User: The target is exodeoxyribonuclease III from Alphaproteobacteria.

Target sequence: MTKIVSWNVNSIRVRLPHLVQLKKTIDPDVIMLQETKSTDENFPFNDIKEMGFEIITKGQKSYNGVAILSKIPMELIANELPGNAKDEQARFIEVKINDSDPFNVATIYLPNGNPVDTEKFPYKLDWMQRLKDYAKKKIDNQETVIFGGDYNIIPNRGDAVNIEKWKSDALHHPDSIKIFREIINLGLTDVFRVFNSKEFEFTYWDYSRGSWEKDNGLRIDHFLSTPSATDRIIDCQIEKQFRGLERPSDHVPIWFEIK

Starting minibinder sequence: DDDDDRRRRRRRRRLLRVFRRVLRRQINSPEYKERFGNDVKTREAQEYLKDALKKQFELMNVEEDDQAFILDELLEYLRRL

The two are predicted to dock like this:
Amino acid sequence: MTKIVSWNVNSIRVRLPHLVQLKKTIDPDVIMLQETKSTDENFPFNDIKEMGFEIITKGQKSYNGVAILSKIPMELIANELPGNAKDEQARFIEVKINDSDPFNVATIYLPNGNPVDTEKFPYKLDWMQRLKDYAKKKIDNQETVIFGGDYNIIPNRGDAVNIEKWKSDALHHPDSIKIFREIINLGLTDVFRVFNSKEFEFTYWDYSRGSWEKDNGLRIDHFLSTPSATDRIIDCQIEKQFRGLERPSDHVPIWFEIK
Amino acid sequence: DDDDDRRRRRRRRRLLRVFRRVLRRQINSPEYKERFGNDVKTREAQEYLKDALKKQFELMNVEEDDQAFILDELLEYLRRL
């Protein structure tokens, strides 16, 4: 059985102590990271290798950045979504995990898309369409893939305290939700919902005063699994307690277990 | 259109597999066992499960056309247990 974490770390160097704590508590086999905020040259390879992980990373200066860490041998499959040769943003890595029954994971750092009246929103929608096209090929080929990460999407009314205020925001805009639902309806599964029916289980709390204390969060970190991957997944959890640590990320780890 | 029908049938088969797992989690939950025990066949039990499944379809972004089909198949599945 293999444990896979997804975590928007909001700077990998700042969160190294919490990465150590994640290893001590969950002890994951694979960790998918978003918002590493590190170039490949400045990524803390030695600190992470000392924890027993192989590393595949894609960084850029100051912004974005994704990585996959694994105790299990892995093979790079893709480090970009096809369909836009000019897009150099570090938001996607897919690897094959060479476990006894191999499967693929992809770390997703989907564009935030705000403000909606800027070019950032069309970029978000285009990125989502490219993800849809990519995932469709995986499903049509019956591949075992889990696309996990920071989706910057609030799927439903139970994924935010007051969903109505988010309808003008890129995270829940009707155009965003339309494409997200199209992605799901290709045949992907929101893995957390296989195991949890409770509303208001969040993965993110901004740093504004009172948000964490009042549980005024969002669920915007997701695992979307292809049918053959879904059949093998036996658990999915949110590690809410990480938001209460000293100098926490605004996101917490999520994880699933696959056999 | 034949390709659309094949794609919809495949999607529905996949959804049925997922929702059978969801349904089994629900009927094995402490909350369900407290109220109904092992009963999944009486009108009261099936109405309770019908409402729980409708909530789950919403949470999982299932399209309305698929919801009716999946619900009917799951209720029939329960009757055969």

Expert: All the structures and outcomes here come from computational prediction, and none has been tested experimentally.

User: Is M60F in the binder expected to be affinity-enhancing or affinity-reducing?

Expert: Expected to be strongly reducing. M60, in the binder's third helix, rests against the target's R193. With phenylalanine there, the mutant cannot be placed reliably on the target, so its contacts are unknown. A rigid ring may not fit where flexible methionine does. The starting design remains the parent sequence.

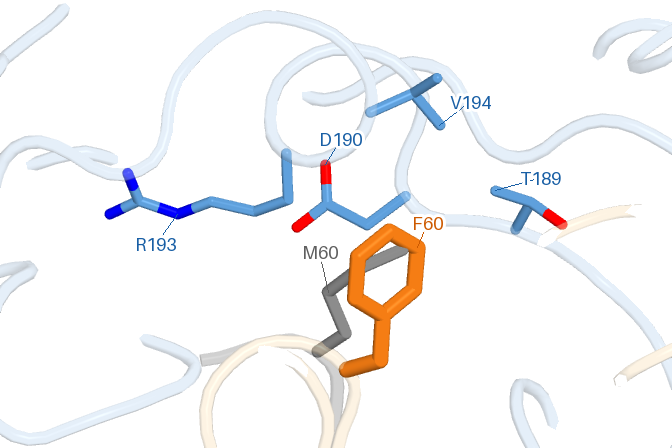
M60F beside target T189, D190, R193 and V194, with the old side chain gray, the new one orange and target residues blue. These views use one predicted model apiece and draw its polar contacts as dashes; a bond that most other predictions lack is treated as absent in the text.

User: E58F: good idea or bad idea for binding?

Expert: Neither, really, as predicted binding holds steady. E58, also in helix 3, forms a salt bridge with target R157 and hydrogen-bonds to target N156 through its backbone. Phenylalanine keeps the backbone bond and lies against both residues, which may make up for the lost charge pair. The substitution is not kept.

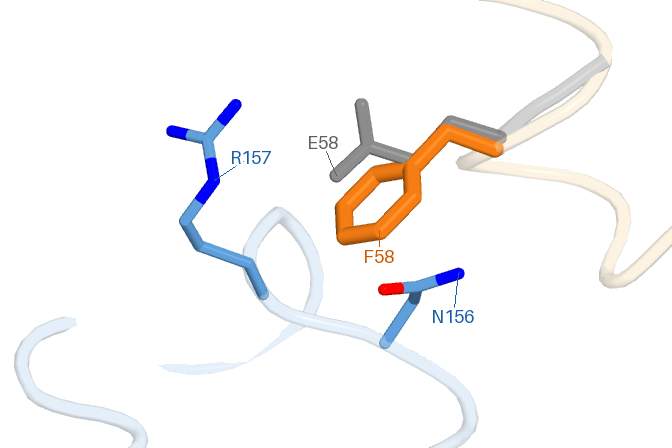
E58F with target N156 and R157.

User: Would R25T with E58M hurt the binder's grip on the target?

Expert: No, modelled binding stays about level. R25, in helix 1, lies against target F195 and hydrogen-bonds to S197 and the V194 backbone. The shorter threonine retains only the F195 contact, while M58 loses the salt bridge but keeps its backbone bond. New hydrogen bonds from binder R14 and Q56 to the target backbone may compensate. The parent sequence is unchanged.

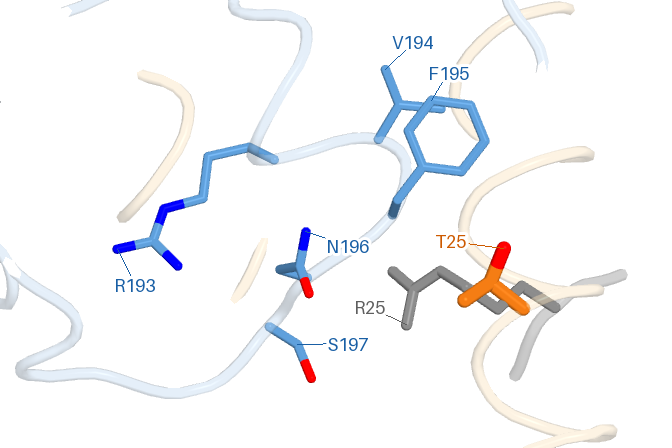
R25T near target R193, V194, F195, N196 and S197.

User: Is V22T with E63K an upgrade over the parent sequence?

Expert: No, it's predicted to be a large downgrade, and both are dropped. V22 in helix 1 makes a hydrophobic contact with target V194, and E63, in the loop after helix 3, leans on target N185. The mutant has no dependable binding pose. A hydroxyl may suit V194 poorly, or the charge reversal may be costly, but their effects cannot be separated.

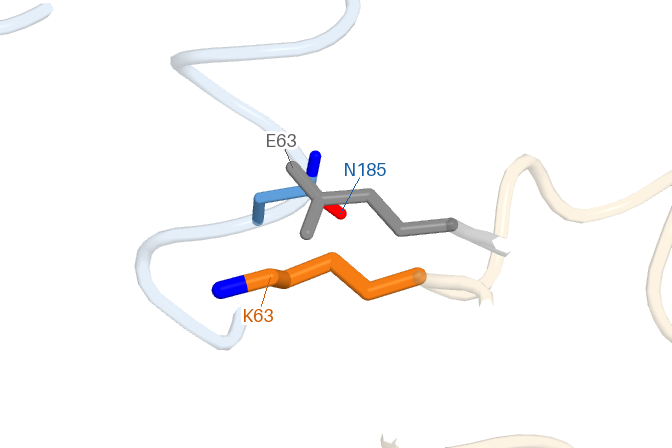
E63K beside target N185.

User: Should M60F with E63L enhance or reduce affinity?

Expert: It is expected to reduce it, so neither is kept. The parent's contacts from M60 to target R193 and from E63 to target N185 give way to an uncertain pose. Since M60F also fares badly alone, it is the likelier cause, and this says little about leucine at 63.

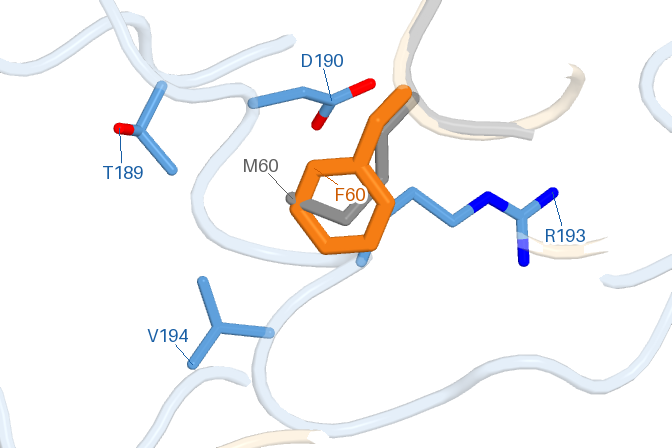
M60F near target T189, D190, R193 and V194.

User: Is N61G a good or a bad idea for binding?

Expert: A good idea, as predicted affinity rises. N61, in the loop after helix 3, hydrogen-bonds to target N156 and R181, whereas glycine only grazes them. Elsewhere, binder R14 settles against target G187, Q56 bonds to the target's N196 backbone, and R7 moves away from the like-charged target K136, although E58 loses its backbone bond and E63 loosens from N185. Glycine's flexibility may let the binder seat itself better overall. This mutant becomes the parent sequence.

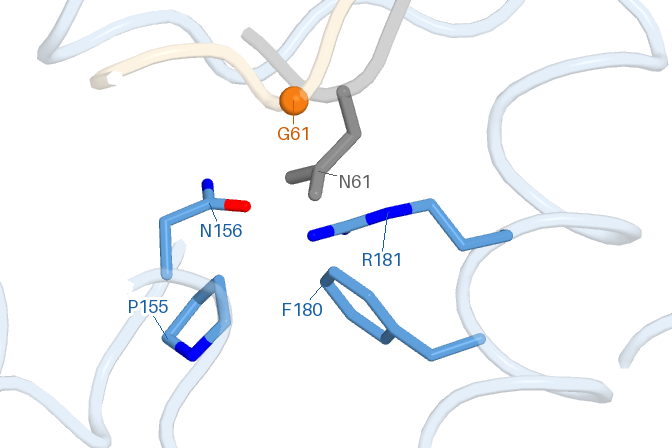
N61G with target P155, N156, F180 and R181.

User: Would V22D with L59Y weaken the binder's hold?

Expert: Yes, it is predicted to weaken it severely. V22 faces target V194, while L59 in helix 3 lies against target R193, S197 and E199 and bonds to N156 through its backbone. No trustworthy pose emerges for the mutant. Placing a charge against a valine is plausibly costly, and tyrosine may crowd its site, but neither is tested alone. Both are discarded.

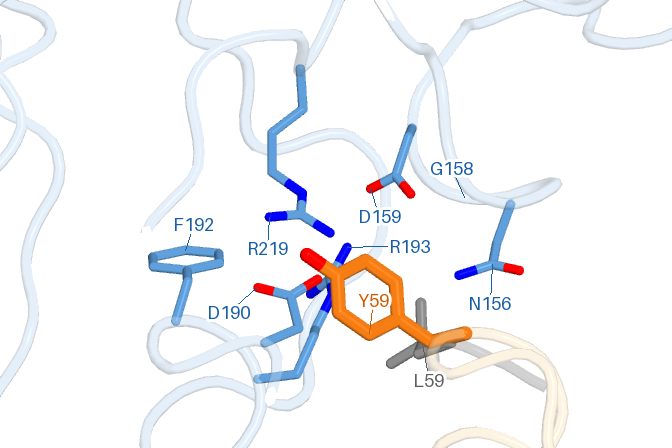
L59Y, overlaid on the parent's pose, near target N156, D190, F192 and R193.

User: Does combining V18Y, L59Q and M60E upgrade the parent sequence?

Expert: No, the prediction is a major downgrade, and the parent stands. In the parent, V18 of helix 1 touches target T189, and L59 and M60 both rest on target R193. The mutant's position on the target is unresolved. It enlarges V18 and makes the other two polar, which may disrupt nonpolar packing, though no single substitution can be blamed.

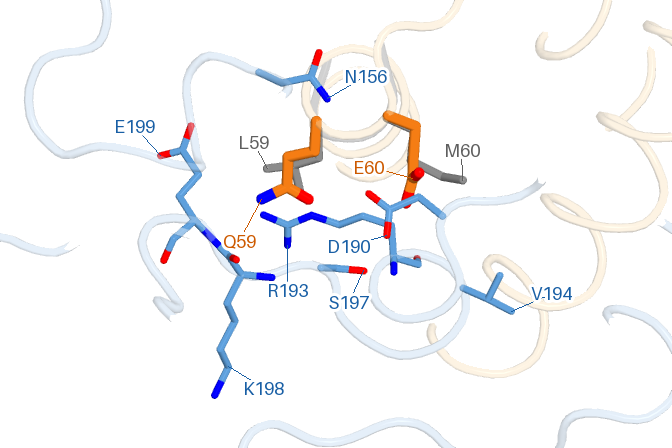
L59Q and M60E, overlaid on the parent's pose, near target N156, R193, V194, S197 and E199.

User: Is R14H with E63L likely to be enhancing or reducing for affinity?

Expert: Expected to be enhancing. R14, in helix 1, bonds to the target's L186 backbone and touches G187 and P227. Histidine instead hydrogen-bonds to T189 and nestles against P227 and T230, so a compact polar ring seems to suit this spot. L63 packs against target N185, which glutamate only brushes in the parent, and binder R7 gains a salt bridge with target D140 while returning near K136. Either substitution could be responsible, and both enter the parent sequence.

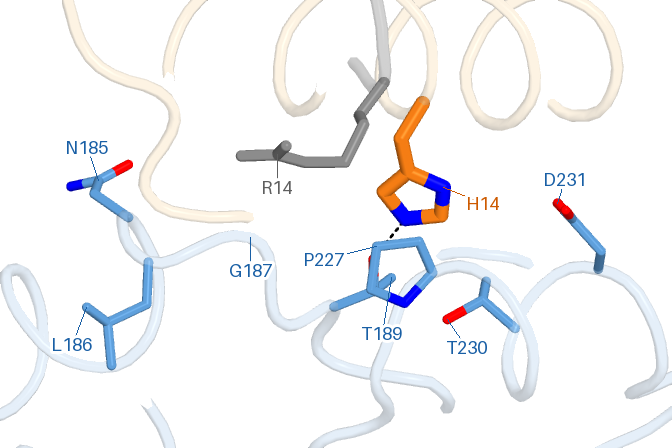
R14H among target L186, G187, T189, P227 and T230.

User: R11I: good or bad for binding?

Expert: Good, with a rise in computed affinity. R11, in helix 1, bonds to the target's N185 backbone and lies along N185 and G187. Isoleucine gives up that bond and sits against L186 and G187. Hydrophobic contact with the leucine appears to be worth more than the hydrogen bond. R11I is carried forward.

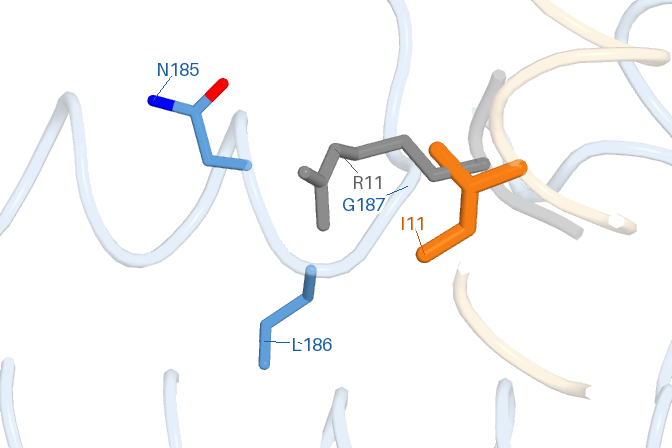
R11I with target N185, L186 and G187.

User: Would Q46E hurt the binder's grip?

Expert: No, binding is predicted to hold steady. Position 46 is in helix 3, but neither glutamine nor glutamate makes lasting contact with the target, so the added charge probably has little to act on. The parent keeps Q46.

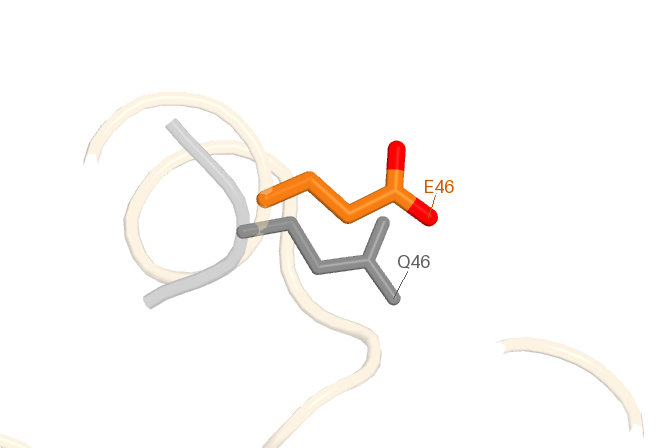
Q46E, with no target residue close enough to be drawn.

User: Is E58R an upgrade for binding?

Expert: No, it's a sideways move in the predictions and is not adopted. The salt bridge to target R157 disappears, and the arginine only skims target N156. With phenylalanine, methionine and now a reversed charge all tolerated, that salt bridge seems to contribute little.

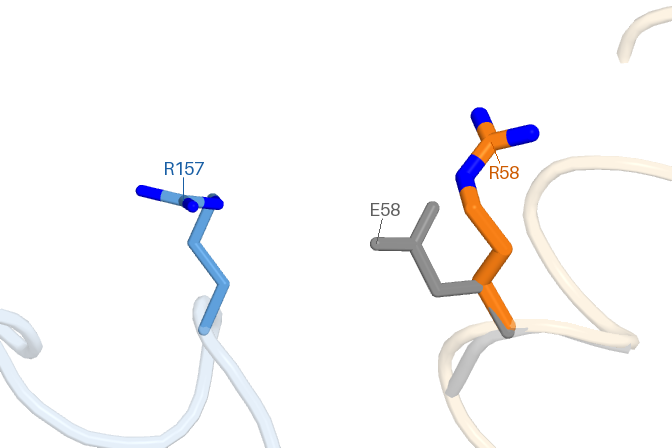
E58R beside target R157.

User: Is R10A with R24E expected to raise or lower affinity?

Expert: Expected to do neither. Both are in helix 1. R10 has only glancing contact with target I139 and Q142, which alanine loses, and position 24 stays clear of the target with either charge. These side chains appear peripheral, and the parent sequence stays as it is.

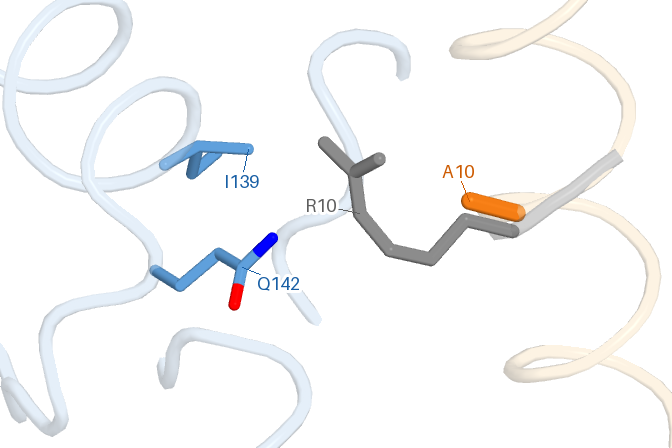
R10A near target I139 and Q142.

User: What about V22I, good idea or bad?

Expert: Neither, as modelled binding is much the same. In this parent, V22 sits at the edge of contact with target R193 and V194. The longer isoleucine reaches V194 more fully and preserves the hydrophobic pairing, but the extra contact brings no clear benefit. Valine stays.

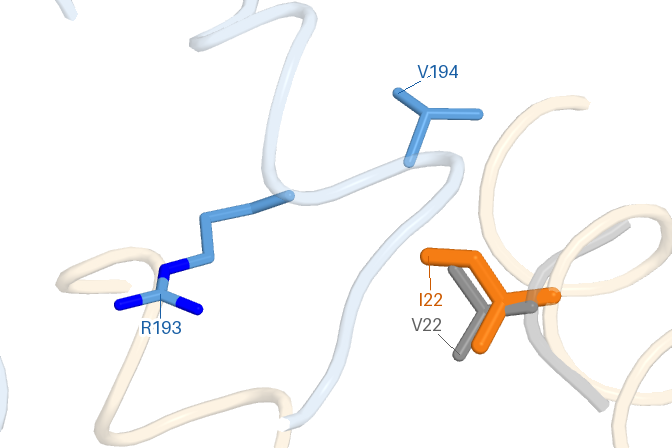
V22I with target R193 and V194.

User: Would R17W, V22A and L63I together loosen the binder's grip?

Expert: Yes, predicted binding falls sharply. R17, in helix 1, forms a salt bridge with target D231 that tryptophan cannot replace. A22 makes only slight contact with target V194, and I63 loses the packing leucine has against target N185. The hydrogen bonds from binder H14 to T189 and from Q56 to S197 also go. The salt bridge is a plausible contributor, but the substitutions are not isolated, and all are rejected.

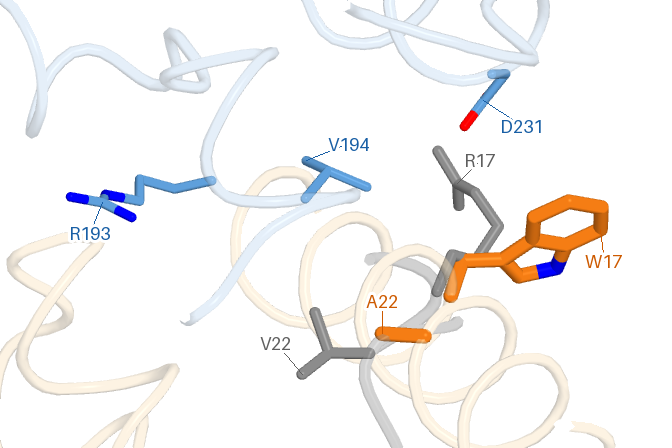
R17W and V22A with target R193, V194 and D231.

User: Is K41H with L59R and V62Y an upgrade over the parent sequence?

Expert: Yes, it's a predicted upgrade. R59 retains leucine's contacts with target N156, R193 and S197, and adds a salt bridge to E199 and a hydrogen bond to the S197 backbone. Arginine's long stem can pack much as leucine does while its tip reaches the acid. In the loop, V62 has no stable contact, but Y62 lays its ring against target I184 and hydrogen-bonds to T189. Binder M60 also gains contact with V194, and the G61 backbone bonds to N185. Loop position 41 stays off the target, so the gain probably comes from 59, 62 or both. All three join the parent sequence.

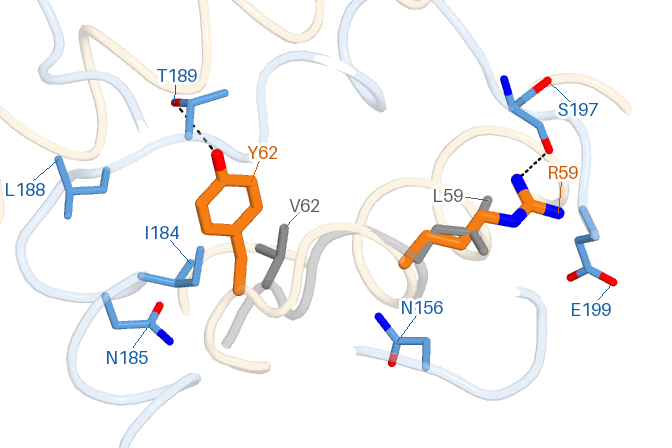
L59R and V62Y with target N156, I184, N185, T189, S197 and E199.

User: Is the I11L, R17H, Y62H mutant expected to be affinity-enhancing or affinity-reducing?

Expert: Expected to be strongly reducing, so it is set aside. L11 still touches target G187 but misses L186. H17 loses the salt bridge and makes no lasting contact. H62, shorter than tyrosine, no longer bonds to target T189 and only brushes I184, N185 and L188. Binder H14 loses its T189 bond too. With contacts fading at all three sites, their shares of the loss are unknown.

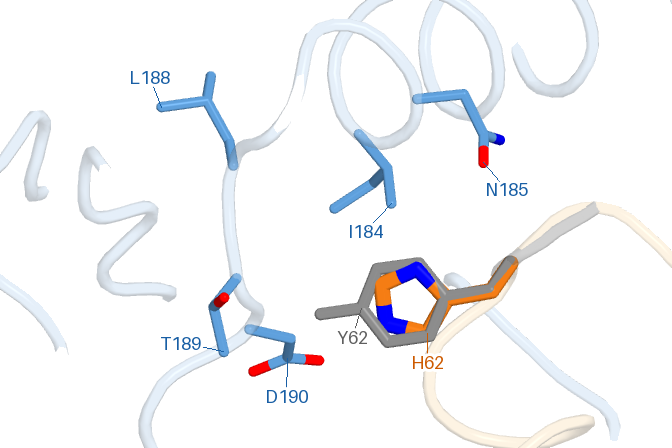
Y62H near target I184, N185, L188, T189 and D190.

User: Which design is best overall?

Expert: The one carrying R11I, R14H, K41H, L59R, N61G, V62Y and E63L. It is predicted to bind far better than the starting design, with a confidently modelled interface.

Final sequence: DDDDDRRRRRIRRHLLRVFRRVLRRQINSPEYKERFGNDVHTREAQEYLKDALKKQFERMGYLEDDQAFILDELLEYLRRL

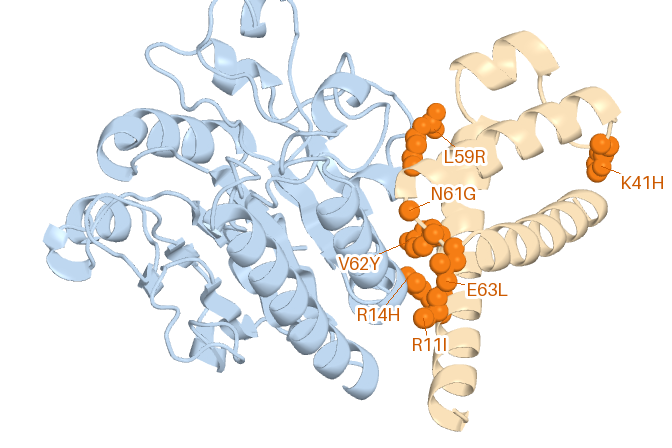
The final complex, with the target pale blue, the binder pale orange and the side chains that differ from the start as orange spheres.

User: What does this target want from a binder?

Expert: The predictions favor an interface built from helix 1, the end of helix 3 and the following loop. In helix 1, they favor isoleucine at 11 against target L186, histidine at 14 between T189, P227 and T230, arginine at 17 for D231, and valine or isoleucine at 22 against V194. Binder R21 and Q56 hydrogen-bond to the target backbone, though neither is varied.

Further along, they favor arginine at 59 reaching target E199, flexible methionine at 60 over R193 and V194, glycine at 61, tyrosine at 62 spanning I184 and T189, and leucine at 63 against N185. The gains at 11 and 61 are the best supported, since those substitutions are made alone. Positions 10, 24, 25, 46 and 58 tolerate the changes tried.

The clearest thing to avoid is phenylalanine at 60. Replacing R17, or making 22 polar, charged or smaller, also accompanies large predicted losses, though always alongside other substitutions.